The target was a YtkA-like domain-containing protein.

Target sequence: MTMDLFFPEDLTPRAAPEETRITELHAEPHPDRSRVRVNMEITPFQTRPYVDITLTDADGNEIATTSFVEPMTWKLEFTLHIRGKADPAGAYRLEARLYYPEGPAAEPVSYEFEIPKAE

Starting nanobody, numbered sequentially along the chain: QVKLEESGGGLVQAGGSLRLSCAASERIFSKRSNAWFRQAPGAEREFVAVINLFGDRTYYADSVKGRFTISRDNAKVTVYLQMNNLKREDTAVYFCAVPKSNIWPYFGDSADYWGQGTQVTVSS

Here is the predicted structure of the unmutated complex.
Amino acid sequence: MTMDLFFPEDLTPRAAPEETRITELHAEPHPDRSRVRVNMEITPFQTRPYVDITLTDADGNEIATTSFVEPMTWKLEFTLHIRGKADPAGAYRLEARLYYPEGPAAEPVSYEFEIPKAE
Amino acid sequence: QVKLEESGGGLVQAGGSLRLSCAASERIFSKRSNAWFRQAPGAEREFVAVINLFGDRTYYADSVKGRFTISRDNAKVTVYLQMNNLKREDTAVYFCAVPKSNIWPYFGDSADYWGQGTQVTVSS
Repeated sequence: MTMDLFFPEDLTPRAAPEETRITELHAEPHPDRSRVRVNMEITPFQTRPYVDITLTDADGNEIATTSFVEPMTWKLEFTLHIRGKADPAGAYRLEARLYYPEGPAAEPVSYEFEIPKAE
Repeated sequence: QVKLEESGGGLVQAGGSLRLSCAASERIFSKRSNAWFRQAPGAEREFVAVINLFGDRTYYADSVKGRFTISRDNAKVTVYLQMNNLKREDTAVYFCAVPKSNIWPYFGDSADYWGQGTQVTVSS
């Protein structure tokens, strides 16, 4: 059960749960306007965190969610799908919440972007 | 091509008010946070205020808190800076900017796009 303490090729100092934060968050809409590629970076960590991801539109409607339970890396790339909208154009807020169950929770980080109207 | 056009600068007495406007292209306004910076003669450019894409979150430099208000109007594709109770130290060229990052709550002091600037002069 100690295998997850050995990350290959990683000599970076590791942060305790109280100091583990989301350090980068960025979303890039796909040209098809139905998907968003997300890149997220986390403080290199001693203990693997939980991360909840929520995508909302400008009206506050939940568009997509996902979660990472104890990810093995601190650089993650994933895709969210825009569902339930006839026209995906508009502004969106991507929010990431990093926490430890029954432990500390970091201040949420958000990234805002827009999907343009179709041509 | 991204264009930022400031207006509303001028000469004003200490204690007075002034409202700056920044007109932006539809793309830049709809995608990004917007900020104001200023630069006094012989000084480095400094952050003044930032507003997020949705317009519901703002952040101010300590030196202007309570006196300046940033706002945006999505329909007019315009960002405003309302400056009240102006002081001599507010004299500067004010620049509209689009910050490099849309991450909140952390905002860096660099930008992808800058306006040409508008002069604000506060007389005693």

All structures and outcomes described here were computed predictions, and none was verified by measurement.

Round 1 put asparagine in place of Pro105, in the binder's CDR3. The mutant was predicted to bind far less tightly than the starting design, which remained the incumbent. Pro105 had rested against the target's Val109, whereas the variant could not be placed reliably on the target. Proline offers a nonpolar ring and restricts the backbone, and losing either property could have mattered.

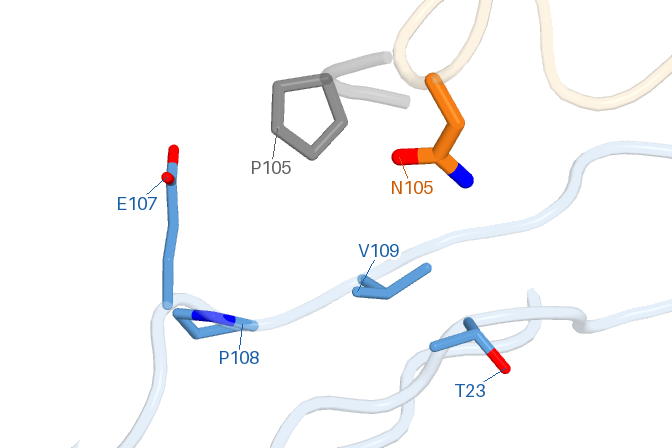
Asparagine (orange) in place of Pro105 (gray), overlaid on the earlier design's pose, with target residues Thr23, Glu107, Pro108 and Val109 in blue. These views use one predicted model apiece and draw its polar contacts as dashes; the description keeps to bonds found in a majority of the models.

Round 2 combined valine in place of Ser30 in CDR1 with serine in place of Asn52 in CDR2. Under these substitutions, predicted affinity went down, and the pair was dropped. Ser30 had hydrogen-bonded to the target's Glu114, which a valine side chain cannot do, and Asn52 had touched and hydrogen-bonded to the target's Glu112. No dependable complex emerged, and the round could not separate the two effects.

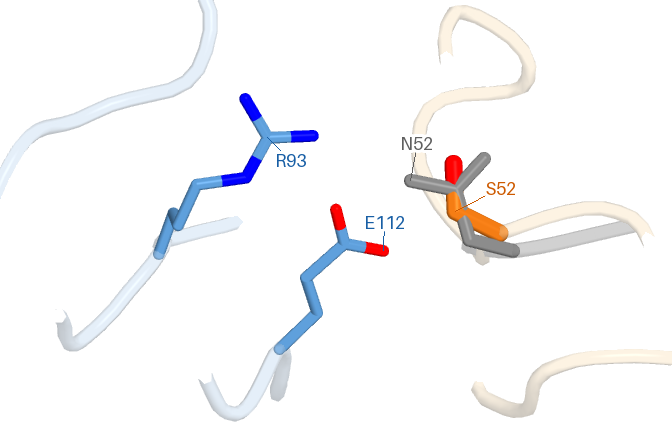
Serine in place of Asn52, with target residues Arg93 and Glu112.

Round 3 tried leucine in place of Pro105, which the prediction classed as strongly affinity-reducing, so proline stayed. The variant's position on the target was uncertain. Leucine could in principle have supplied a nonpolar surface for the target's Val109, so this result, together with that for asparagine, suggested that proline's compact shape or its hold on the loop was what counted.

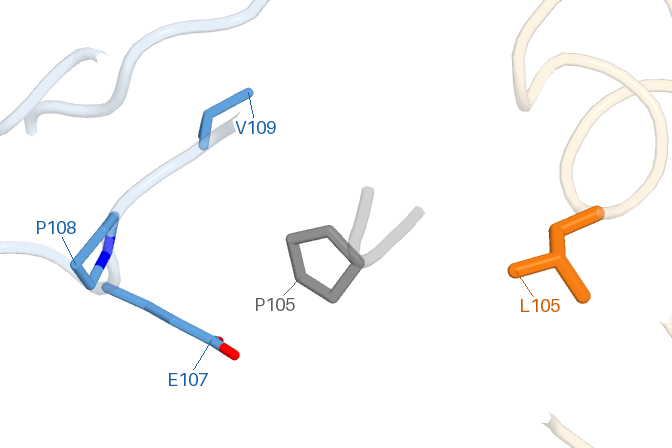
Leucine in place of Pro105, overlaid on the earlier pose, with target residues Glu107, Pro108 and Val109.

Round 4 examined phenylalanine in place of Tyr106 in CDR3. Modelled binding was diminished, and the starting design stood. Tyr106 had made no consistent contact with the target, and the variant gave no trustworthy pose, so contacts did not explain the loss. The missing hydroxyl may have helped to organize the binder's own loop.

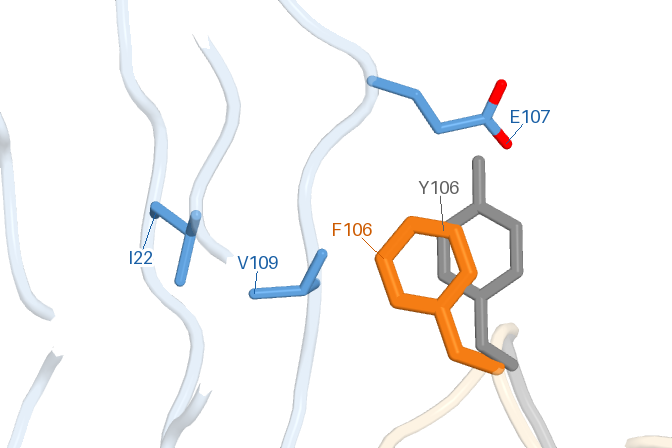
Phenylalanine in place of Tyr106, with target residues Ile22, Glu107 and Val109.

Round 5 paired tryptophan in place of Leu53 in CDR2 with phenylalanine in place of Trp104 in CDR3. Judged against the incumbent, the pair conferred greatly improved predicted binding, and both were carried forward. Leu53 had lain against the target's Glu112 and made a backbone hydrogen bond to it. Trp53 kept those interactions and spread its broad ring to the target's Ala91 and Phe113. Phe104 retained the main-chain hydrogen bond with the target's Ser110, a link that requires no particular side chain.

Elsewhere, the binder's Ile103 gained contact with the target's Val109, while its Phe54 lost touch with the target's Ala58. Hydrogen bonds from binder Arg57 to target Ser110 and from binder Asn102 to the backbone of target Glu112 also disappeared. Wider packing at position 53 was a plausible source of the gain, but neither substitution was tested alone.

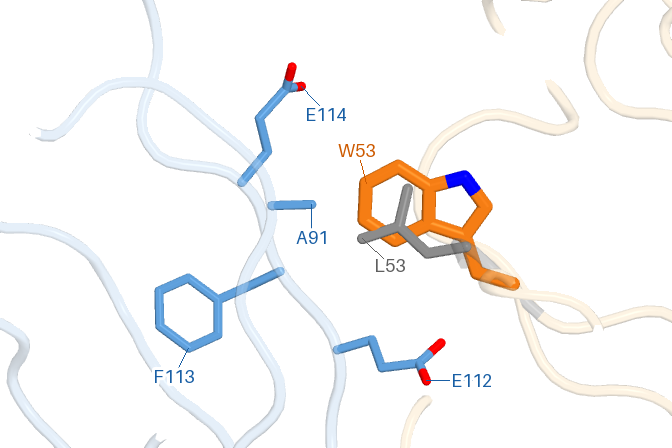
Tryptophan in place of Leu53, with target residues Ala91, Glu112, Phe113 and Glu114.

Round 6 put glutamate in place of Asn102 in CDR3. This mutant was expected to bind much more weakly than the incumbent and was discarded. Asn102 had sat against the target's Tyr111, but with glutamate no clear binding arrangement emerged. A longer, negatively charged side chain was probably a poor match for strands that already carried the target's Glu24 and Glu112.

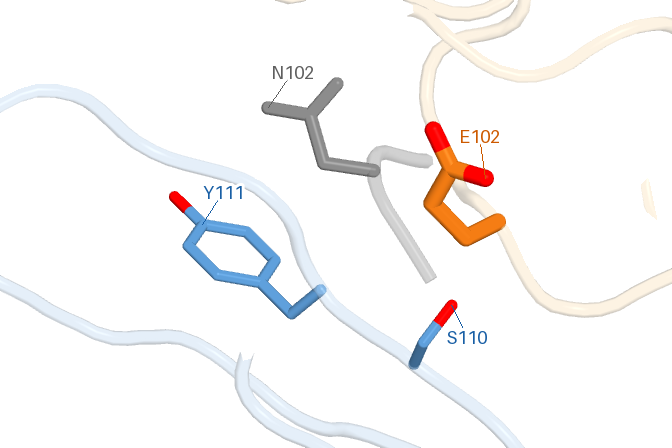
Glutamate in place of Asn102, overlaid on the earlier pose, with target residues Ser110 and Tyr111.

Round 7 brought tyrosine in place of Phe54 and histidine in place of Tyr59, both in CDR2. Computed affinity fell sharply, and neither was kept. Phe54 had nestled against the target's Ala91, Tyr92, Arg93 and Glu112, with a backbone hydrogen bond to Glu112, while Tyr59 had hydrogen-bonded to the target's Glu107. The variant could not be positioned with confidence. An added hydroxyl might have crowded the first site, or the shorter histidine might have fallen short at the second.

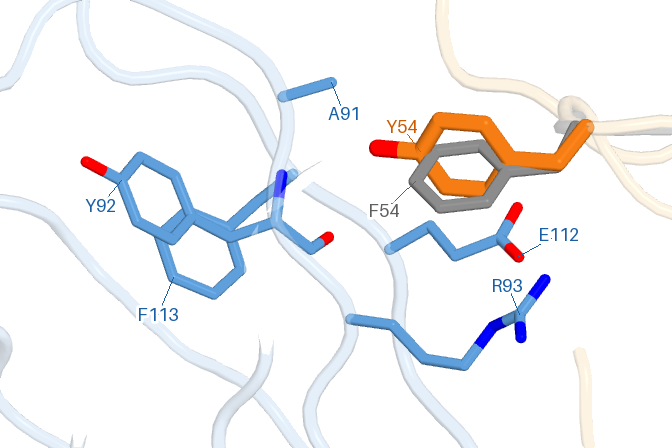
Tyrosine in place of Phe54, overlaid on the earlier pose, with target residues Ala91, Tyr92, Arg93 and Glu112.

Round 8 tried isoleucine in place of Asn102, which was classed as strongly affinity-reducing in the prediction. The incumbent stayed. No reliable complex showed whether the contact with the target's Tyr111 survived. Because isoleucine is uncharged, repulsion could not be the whole story at this position, and asparagine's small polar amide seemed important in itself.

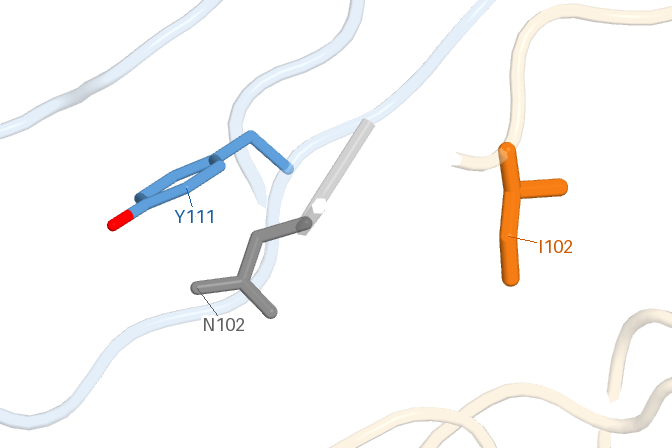
Isoleucine in place of Asn102, overlaid on the earlier pose, with target residue Tyr111.

Round 9 examined serine in place of Asn52 on its own. Predicted binding was enhanced, and the variant became the incumbent. Serine kept the hydrogen bond to the target's Glu112 without pressing against that residue as asparagine had, perhaps leaving the neighbouring rings of CDR2 more room to settle. The loss in round 2 might therefore have come from the valine, although the binder had since changed at positions 53 and 104 as well.

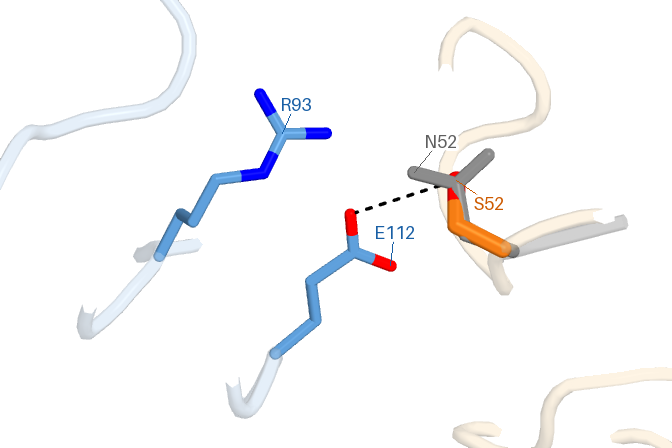
Serine in place of Asn52, with target residues Arg93 and Glu112.

Round 10 put phenylalanine in place of Ile103 in CDR3. Compared with the incumbent, it conferred improved modelled binding and was carried forward. Isoleucine had covered the target's Glu24, Leu25 and Val109, and phenylalanine extended that footprint to Ile22 and Thr23. The larger, flat side chain probably buried more of this surface.

The binder's Asn102 also traded a hydrogen bond with the target's Glu24 for one to the backbone of the target's Glu112. In CDR2, Trp53 renewed its contact with the target's Ala91, and Ser52 lost its hydrogen bond to Glu112.

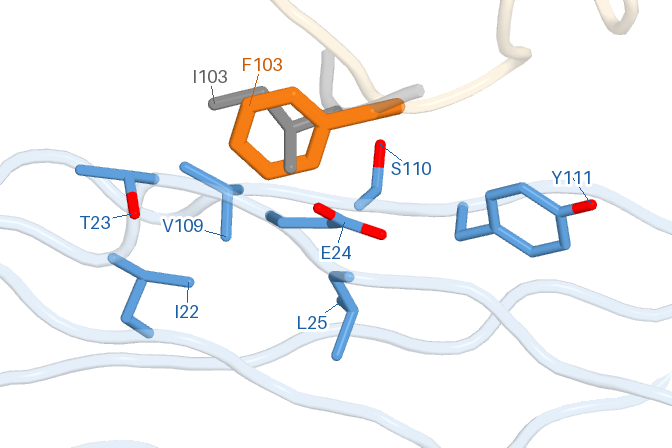
Phenylalanine in place of Ile103, with target residues Ile22 to Leu25 and Val109 to Tyr111.

Round 11 tried leucine in place of Asn102. The mutant was predicted to bind far less tightly than the incumbent and was set aside. Asparagine had both touched the target's Tyr111 and hydrogen-bonded to the backbone of its Glu112, whereas the variant found no convincing pose. Leucine resembles asparagine in outline but lacks its polar groups, which again pointed to the amide.

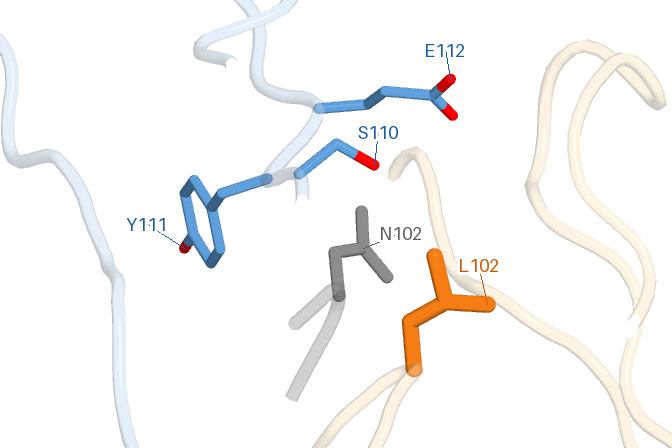
Leucine in place of Asn102, overlaid on the earlier pose, with target residues Ser110, Tyr111 and Glu112.

Round 12 combined asparagine in place of Lys31 in CDR1 with histidine in place of Asn102. Under this pair, predicted affinity dropped steeply, and the incumbent held. Lys31 had lain along the target's Glu114 and formed a salt bridge with it, while the short, neutral Asn31 only grazed the target's Glu112. His102 still met the target's Tyr111 but lost the hydrogen bond to the Glu112 backbone.

The binder's Phe54 and Pro105 regained contact with the target's Ala58 and Val109, respectively, without making up the difference. Either lost polar interaction, or both, could have been responsible.

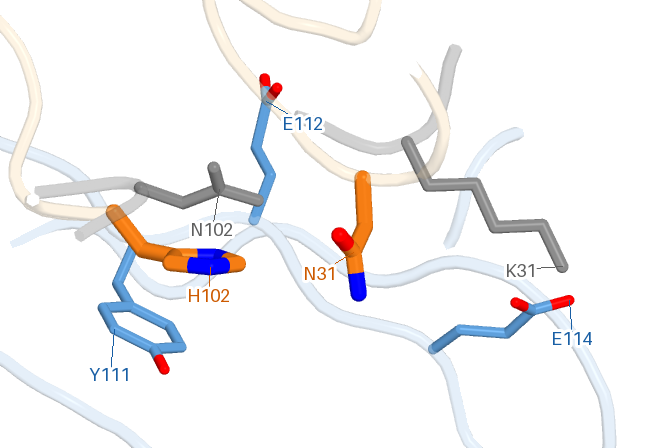
Histidine in place of Asn102 and asparagine in place of Lys31, with target residues Tyr111, Glu112 and Glu114.

Round 13 put lysine in place of Arg57 in CDR2. The prediction classed it as roughly affinity-neutral, so arginine stayed. Arg57 had leaned on the target's Arg93, despite their like charges, and formed a salt bridge with the target's Glu95. Lysine remained beside Arg93 but lost the bridge, which suggested that the bridge contributed little.

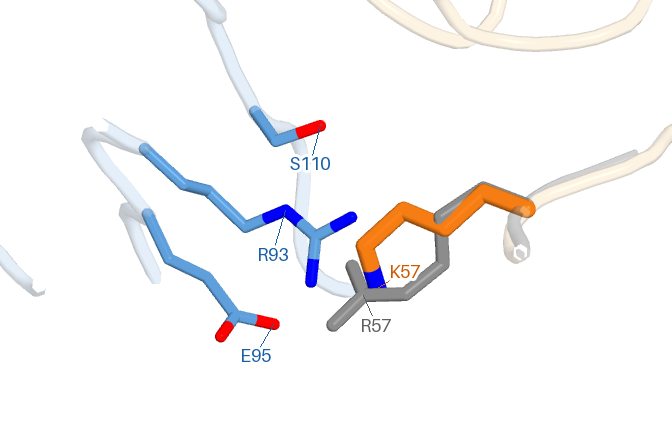
Lysine in place of Arg57, with target residues Arg93, Glu95 and Ser110.

Round 14 examined leucine in place of Phe103. Computed binding was diminished, and phenylalanine was retained. Leucine reached the same target residues, Ile22 through Leu25 and Val109, but binder Trp53 lost contact with target Glu114, and binder Asn102 lost its hydrogen bond to the backbone of target Glu112. Since isoleucine had also fared worse, the aromatic ring probably filled the site better and helped seat the rest of the interface.

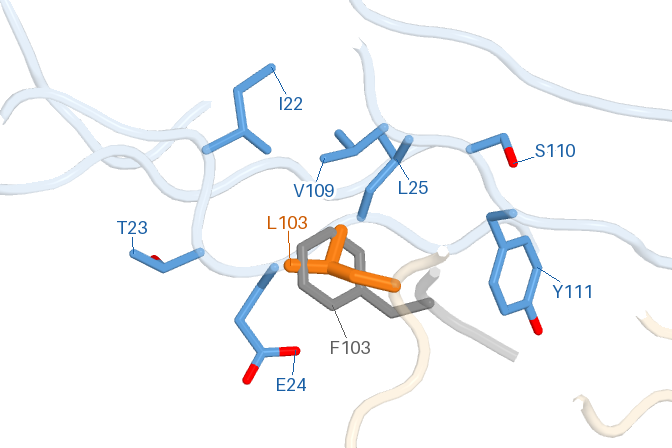
Leucine in place of Phe103, with target residues Ile22 to Leu25 and Val109 to Tyr111.

Round 15 tried glutamate in place of Arg57. Judged against the incumbent, it conferred essentially no change in predicted binding and was not adopted. Glu57 still touched the target's Arg93, now forming a salt bridge with it, and hydrogen-bonded to the target's Ser110. However, it also brought negative charge near the target's Glu95 and Glu112. On this mixed patch, either charge apparently met attraction and repulsion in similar balance.

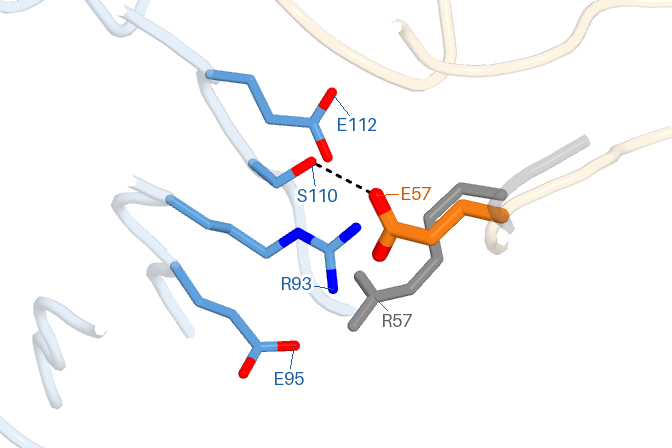
Glutamate in place of Arg57, with target residues Arg93, Glu95, Ser110 and Glu112.

Round 16 put glutamate in place of Phe54. The mutant was expected to bind far more weakly than the incumbent and was rejected. No reliable pose was obtained. The substitution removed the ring that had fitted against the target's Ala91, Tyr92, Arg93 and Glu112, and probably added the cost of burying a negative charge beside Glu112.

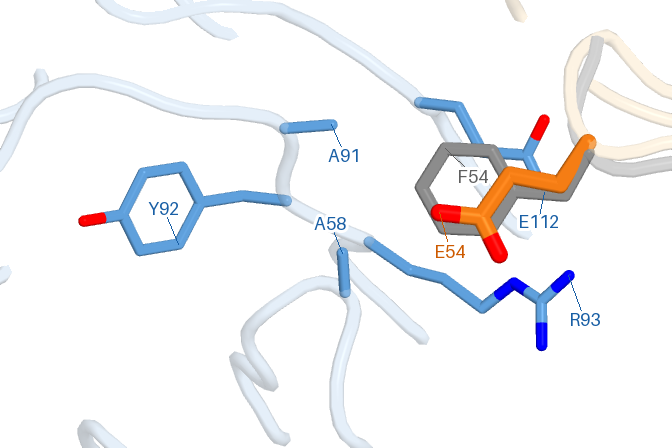
Glutamate in place of Phe54, overlaid on the earlier pose, with target residues Ala58, Ala91, Tyr92, Arg93 and Glu112.

The best design overall was the incumbent from round 10, which differed from the start by Ser52, Trp53, Phe103 and Phe104. It was predicted to bind far better than the starting nanobody, and its interface was modelled with confidence.

Final sequence: QVKLEESGGGLVQAGGSLRLSCAASERIFSKRSNAWFRQAPGAEREFVAVISWFGDRTYYADSVKGRFTISRDNAKVTVYLQMNNLKREDTAVYFCAVPKSNFFPYFGDSADYWGQGTQVTVSS

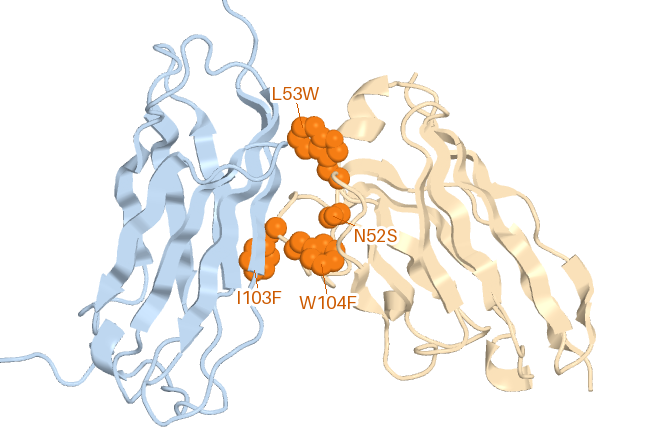
The whole final complex, with the target in pale blue, the binder in pale orange and the side chains that differ from the start as orange spheres.

Against this target, the predictions favored aromatic side chains laid across the strands, supported by well-placed polar links. In CDR2, that meant tryptophan at 53 over the target's Ala91 and Glu112 to Glu114, and phenylalanine at 54 against its Ala91 to Arg93. Alongside those rings, a small serine was preferred at 52. In CDR3, phenylalanine at 103 outdid both aliphatic alternatives on the target's Ile22 to Leu25 and Val109, and asparagine at 102 linked to the backbone of its Glu112. Phenylalanine at 104 paired through its main chain with the target's Ser110, although its contribution was never separated from that of Trp53. Lysine at 31 complemented the target's Glu114 and aspartate at 56 its Arg93, but neither was probed alone. Position 57 tolerated either charge.

The predictions disfavored acidic or aliphatic residues at binder position 102, glutamate at 54, replacing Pro105 and removing the hydroxyl of Tyr106. Those last two residues had no steady target contact in the final complex, yet changing either had weakened predicted binding in the starting design, so the predictions favored leaving both in place.